The binder covered a patch of helices and loops on the ATPase component of an ABC-type phosphate transport system from Actinomycetota, a surface mixing hydrophobic side chains with arginines. All structures and outcomes here were computed, and none was checked by experiment.

Target sequence: MSEPLFAFEDVTLVRDGRPILDHVTLDIPTGGITAVTGPSGSGKSTLLRCCNLLEVPTSGRILYCGTPLTGFGSLDPLTLRRQVAMVFQRPTVFAGTAFDNLRAADGSLDEDAATALLSEVGLEASYLDREADTLSGGESQRLCLARALATQPDVLLADEVTSALDEDATGVLEELAHRLVAPEAQGGRDLSVLWVSHDPAQVQRIADRSILIDAGTVTA

Starting nanobody (VHH): DVQLVESGGGLVQPGGSLRLSCVASGFTLSLYEMGWVRQAPGKGLEWVSDILPGDFTVYADSVKGRFAISRDNAKNTLYLQMNRLKPEDTAVYYCARHSEIYFLGTPAGYDIAGQGTQVTVSS

Predicted structure:
Amino acid sequence: MSEPLFAFEDVTLVRDGRPILDHVTLDIPTGGITAVTGPSGSGKSTLLRCCNLLEVPTSGRILYCGTPLTGFGSLDPLTLRRQVAMVFQRPTVFAGTAFDNLRAADGSLDEDAATALLSEVGLEASYLDREADTLSGGESQRLCLARALATQPDVLLADEVTSALDEDATGVLEELAHRLVAPEAQGGRDLSVLWVSHDPAQVQRIADRSILIDAGTVTA
Amino acid sequence: DVQLVESGGGLVQPGGSLRLSCVASGFTLSLYEMGWVRQAPGKGLEWVSDILPGDFTVYADSVKGRFAISRDNAKNTLYLQMNRLKPEDTAVYYCARHSEIYFLGTPAGYDIAGQGTQVTVSS
Repeated sequence: MSEPLFAFEDVTLVRDGRPILDHVTLDIPTGGITAVTGPSGSGKSTLLRCCNLLEVPTSGRILYCGTPLTGFGSLDPLTLRRQVAMVFQRPTVFAGTAFDNLRAADGSLDEDAATALLSEVGLEASYLDREADTLSGGESQRLCLARALATQPDVLLADEVTSALDEDATGVLEELAHRLVAPEAQGGRDLSVLWVSHDPAQVQRIADRSILIDAGTVTA
Repeated sequence: DVQLVESGGGLVQPGGSLRLSCVASGFTLSLYEMGWVRQAPGKGLEWVSDILPGDFTVYADSVKGRFAISRDNAKNTLYLQMNRLKPEDTAVYYCARHSEIYFLGTPAGYDIAGQGTQVTVSS
């Protein structure tokens, strides 16, 4: 049987005495866009953030391609966060230029590699020298996506990345996600994407499959 | 109001050890991803180590195996134990609280840093 990208084994996460995740057992397959859906406060973002140790389960365990995230034999967290990259609801640009932002992810990037990353997310080479804080919300999200791609990840975690964007900018990011999950032979990156969204129409447009989480539990 | 105060720096011979401390006030240190960065003379900031939720630790390759980051939640204090020090470790060391940036291995994205403590490794 093929190995899942992530395997959640009886995962509970308690915060302030409340189970945010409650005995979650779930396999997430490699490839494509897997949507994580559910009501506000249901644990969607927490489930996502457990995948690269931004949050740590109270009990149970998570395996990434068969390797535990915690405990004996676990993957080095630095390696994990480079392979499992995240983009957030609000763009988190660093002070400095767009080039400075990309080099924060990979200090060895030269101008040609940085230009290629920008082009991949639909930004022109002239953006390299732009101060990051002058970018629009949509441009800032694309820069954050390019920065996440600079570590050459295998997985992209997208946490409501379009919720603050207008329809045109949302469409750009949705098309980028589809291209990123496409095979390399077709110009993609063969990524696996986990996409948290509260918008059912968006999920129908982009997801290859979906996971419903409600009150900290997962249903098919 | 929110403050980080580093101490424990000094002059040490190559091969020696120092333990840096960083006392946090105005926030609960254990709730944040915390780290150490350093600045050698005439150089930019260099990431040294972070401690993550669940007390997972990560280190720059240049210090891995020699330095140990830890924290004491009762004292709201972050530590950096530095062993087998080399002249290349000479720098001002800063304790830092990461913003919600999840990009390990970079000196970027701190929302608070202290004033630093000087470490000099010299024979």

Residues are numbered sequentially along each chain, not by an antibody scheme. Initially, binder E33 formed a salt bridge with target R81, binder V58 and L104 lay against target P77 and L78, and binder I101, F103 and A108 gathered around target F94. Each round altered the parent sequence, meaning the best design up to that point.

## Round 1: I101P

I101P ranked far higher than the start and was carried forward. Isoleucine had touched target F94, whereas proline rested against target loop residues F88 and T92. Proline restricts the backbone, so it may have held the binder's loop in a shape suited to this surface.

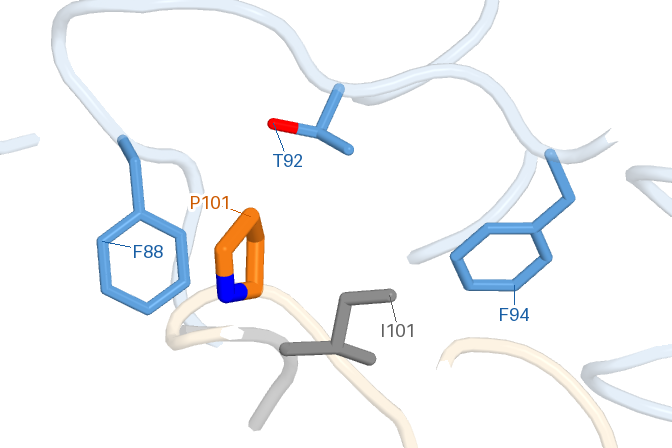
I101P near target F88, T92 and F94, with the old side chain gray, the new one orange and target residues blue. Throughout, dashed lines are the polar contacts of just the one model drawn; the discussion ignores those that don't recur across predictions.

## Round 2: E100L

E100L brought a large predicted loss and was dropped. Glutamate had made a salt bridge with target R49 and leaned on target F88, and the leucine variant could not be placed reliably. In this parent sequence, the charge pair may have helped position the loop.

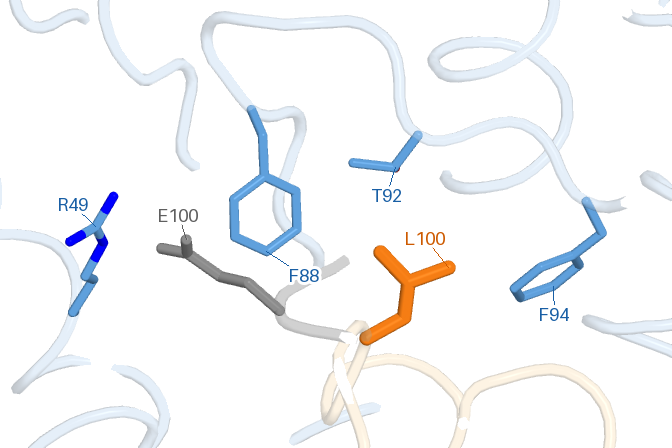
E100L beside target R49, F88, T92 and F94.

## Round 3: E33Y

E33Y scored far below the parent sequence, so glutamate stayed. The variant had no dependable binding geometry. A bulky, neutral tyrosine cannot reproduce glutamate's salt bridge with target R81, a likely reason for the loss.

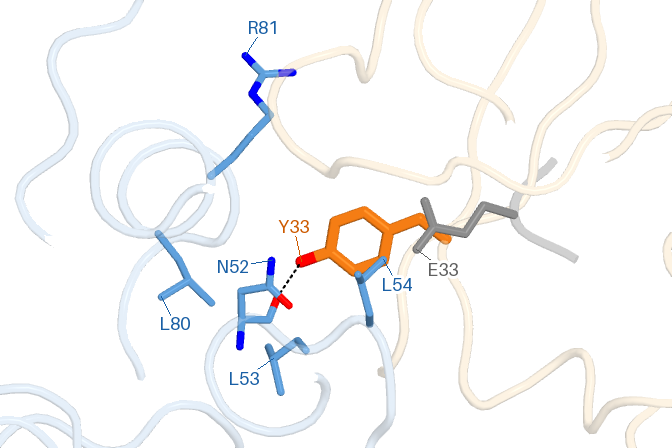
E33Y with target L53, L54 and R81.

## Round 4: L104D

L104D was predicted to be very harmful and was discarded. Leucine had nestled against L78 and R81 on a target helix, while the variant's placement was uncertain. Although aspartate can pair with arginine, a short, charged side chain probably suited this largely nonpolar contact poorly.

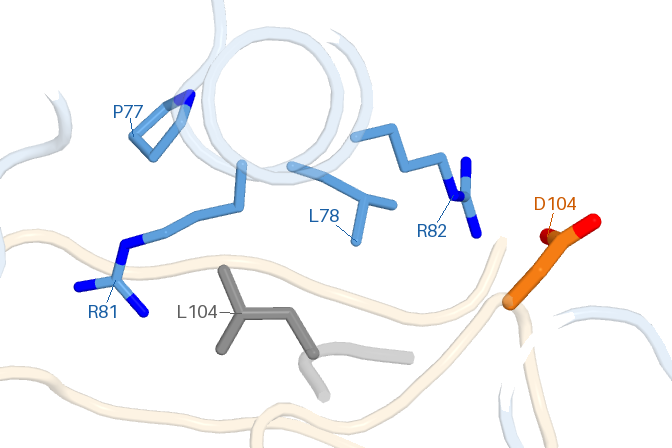
L104D, laid onto the earlier design's pose, near target P77, L78 and R81.

## Round 5: F56I

F56I ranked higher and entered the parent sequence. Phenylalanine had contacted target V56, T70 and P77; isoleucine met target L53 instead. Binder P53 also gained contact with target V56, and binder L104 with target P77, suggesting that the smaller side chain let other residues settle closer.

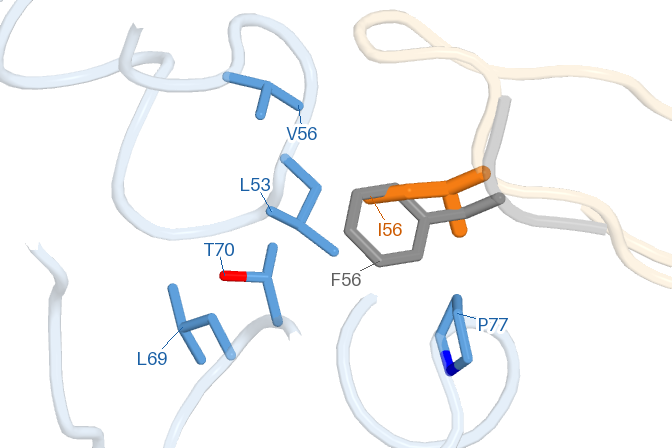
F56I among target L53, V56, T70 and P77.

## Round 6: A108P

A108P was expected to reduce affinity sharply and was not kept. Alanine had sat against target F94, but proline yielded no trustworthy model of the complex. Its ring may have crowded that contact or bent the loop unfavorably.

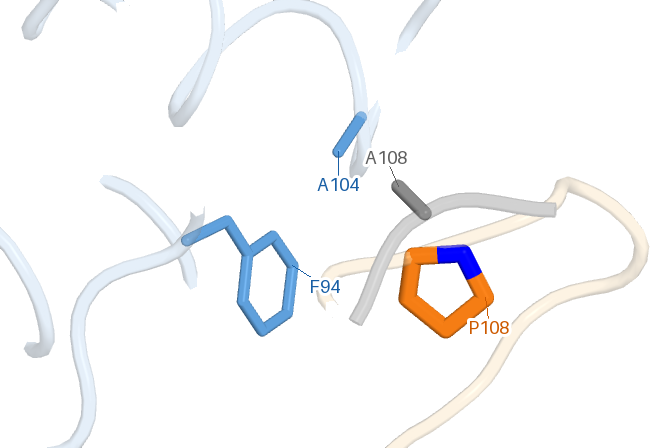
A108P, superimposed on the earlier design's pose, beside target F94 and A104.

## Round 7: P101V

P101V ranked about level with the parent sequence, which kept proline. In this background proline had no consistent target contact, while valine reached target F88, T92 and F94. Binder A108 meanwhile shifted from target F94 to A104. The added contacts brought no clear advantage.

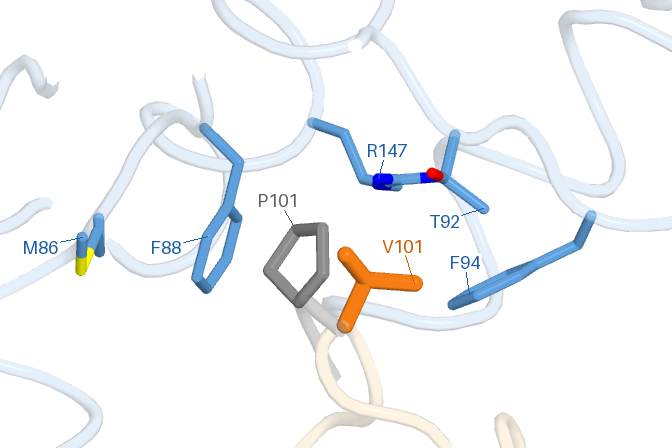
P101V with target F88, T92 and F94.

## Round 8: Y102M

Y102M was predicted to be harmless but no improvement, and tyrosine remained. Tyrosine had only grazed target R81. Methionine contacted target M86 and A148, and binder E100 gained a salt bridge with target R147. These contacts did not explain the unchanged ranking.

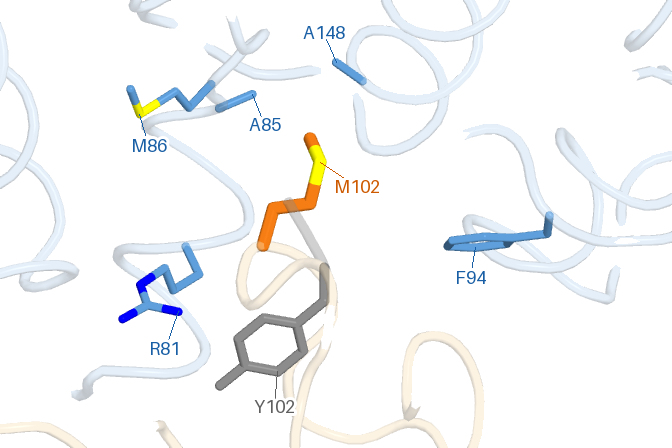
Y102M near target R81, M86 and A148.

## Round 9: L104P

L104P scored below the parent sequence and was set aside. Proline kept leucine's contacts with target L78 and R81 but lost target P77, while binder L52 gained contact with target R81. Taken with L104D, this suggested that the helix favored a nonpolar side chain with leucine's reach.

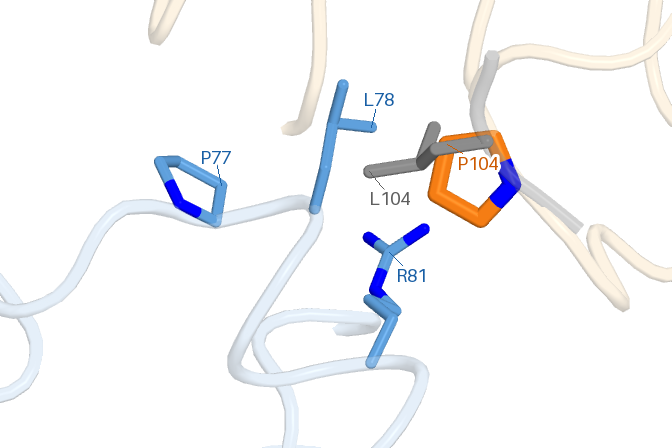
L104P against target P77, L78 and R81.

## Round 10: P53S/F103I/Y110I

P53S/F103I/Y110I gave a predicted gain, and all three changes were carried forward. Binder S53 preserved the contact with target V56 and added a hydrogen bond to the backbone of target L54, something proline cannot donate. Binder I103 retained target F94 and A105 while exchanging target R147 for A104. Neither residue at binder position 110 engaged the target consistently. The hydrogen bond and the altered nonpolar fit were both plausible contributors, but no change was tested alone.

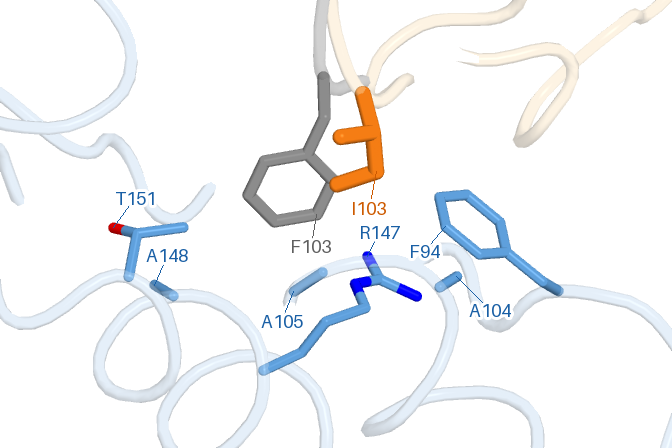
F103I among target F94, A104, A105 and R147.

## Round 11: E33R/I103V/L104F

E33R/I103V/L104F ranked far lower and was rejected. No reliable bound arrangement emerged. Arginine put a positive charge where glutamate had paired with target R81, valine shortened the side chain facing target F94, A104 and A105, and phenylalanine added bulk where leucine had met target P77, L78 and R81. Charge repulsion was a reasonable suspect, though the effects could not be separated.

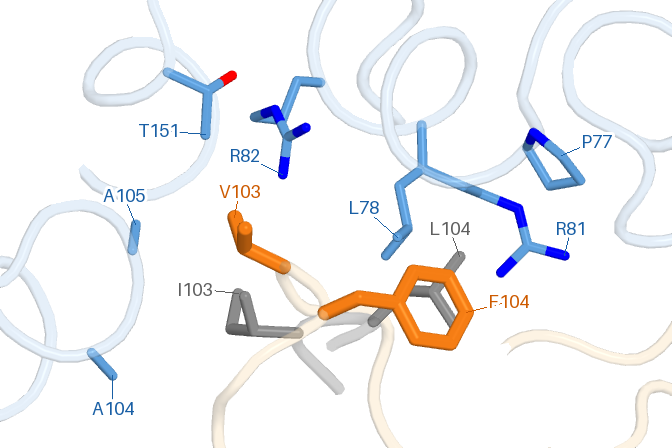
I103V and L104F, laid onto the earlier design's pose, near target P77, L78, R81, A104 and A105.

## Round 12: E100L

E100L, now made in a different parent sequence, scored about the same and was not adopted. Glutamate's salt bridge with target R49 and backbone hydrogen bond to target T92 disappeared, while leucine lay against target L54 and F88. Nonpolar contact may have compensated here. The contrast with round 2 showed that a change's predicted cost can depend on the surrounding sequence.

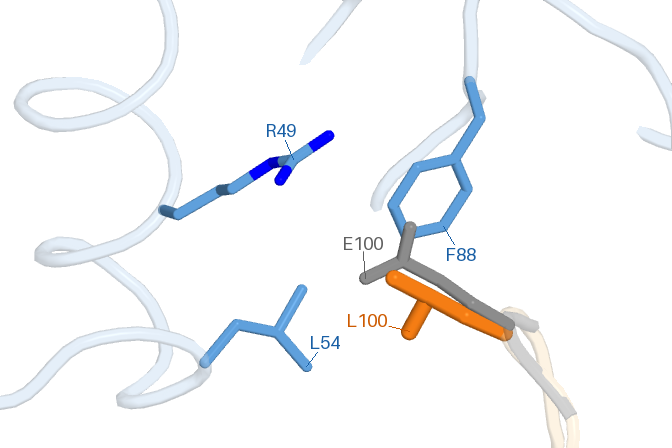
E100L beside target R49, L54 and F88.

## Round 13: G109N

G109N was expected to reduce affinity, so glycine was retained. Asparagine pressed against target F94, which glycine had only brushed, and binder P101 and Y102 gained contacts. However, binder E100 lost its backbone hydrogen bond to target T92, binder P101 left target F88, and binder I103 left target A104. Accommodating a side chain apparently rearranged the loop at a net cost.

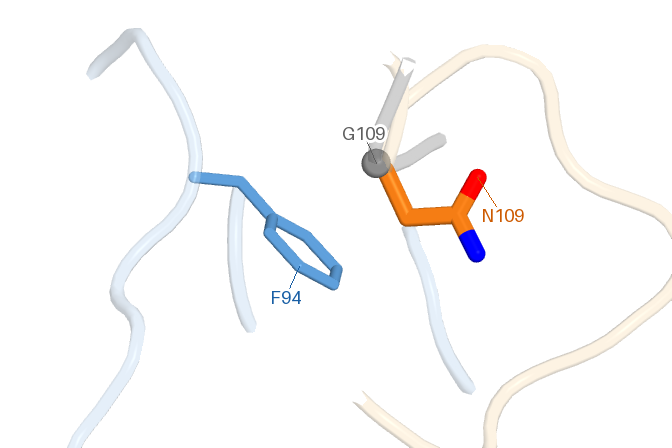
G109N next to target F94.

## Round 14: L52V/Y102F/G109T

A large predicted loss followed L52V/Y102F/G109T, and the parent sequence stood. Binder positions 52 and 102 stayed marginal to the interface, while threonine at 109 made fuller contact with target F94. New contacts formed with target A104 and R147, but binder E100 lost target R49 and F88, and binder L104 lost target P77. The rearrangement recalled G109N, although G109T alone could not be blamed.

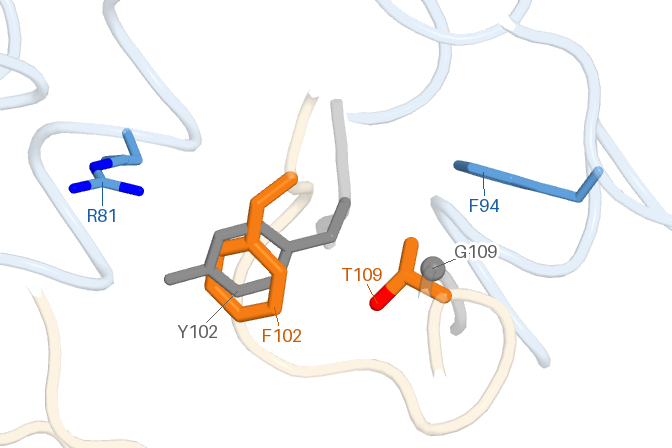
Y102F and G109T with target R81 and F94.

## What the predictions favor

The best design came from round 10, carried P53S/F56I/I101P/F103I/Y110I, and ranked far higher than the start, with a confidently predicted interface.

Final sequence: DVQLVESGGGLVQPGGSLRLSCVASGFTLSLYEMGWVRQAPGKGLEWVSDILSGDITVYADSVKGRFAISRDNAKNTLYLQMNRLKPEDTAVYYCARHSEPYILGTPAGIDIAGQGTQVTVSS

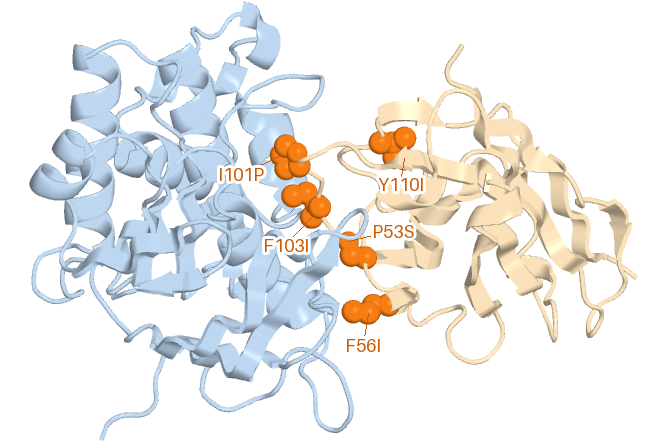
The final complex, with the target pale blue, the binder pale orange and side chains that differ from the start as orange spheres.

The predictions favored a mostly nonpolar interface supported by charge pairs. At the target helix bearing P77, L78 and R81, they preferred glutamate at binder position 33 and leucine at 104, with binder W47 and V58 adding nonpolar contact. Across target F88, T92, F94, A104 and A105, they favored binder proline or valine at 101, alanine at 108 and glycine at 109. Isoleucine was preferred to phenylalanine at binder position 56, while binder S53 and I103 were supported only as part of a combination. Glutamate at binder position 100, facing target R49, was the safer choice, since leucine was tolerated in only one background.

In the binder, the predictions argued against losing the acid at 33, placing aspartate or proline at 104, introducing proline at 108, or enlarging 109, even where the larger side chain touched more of the target.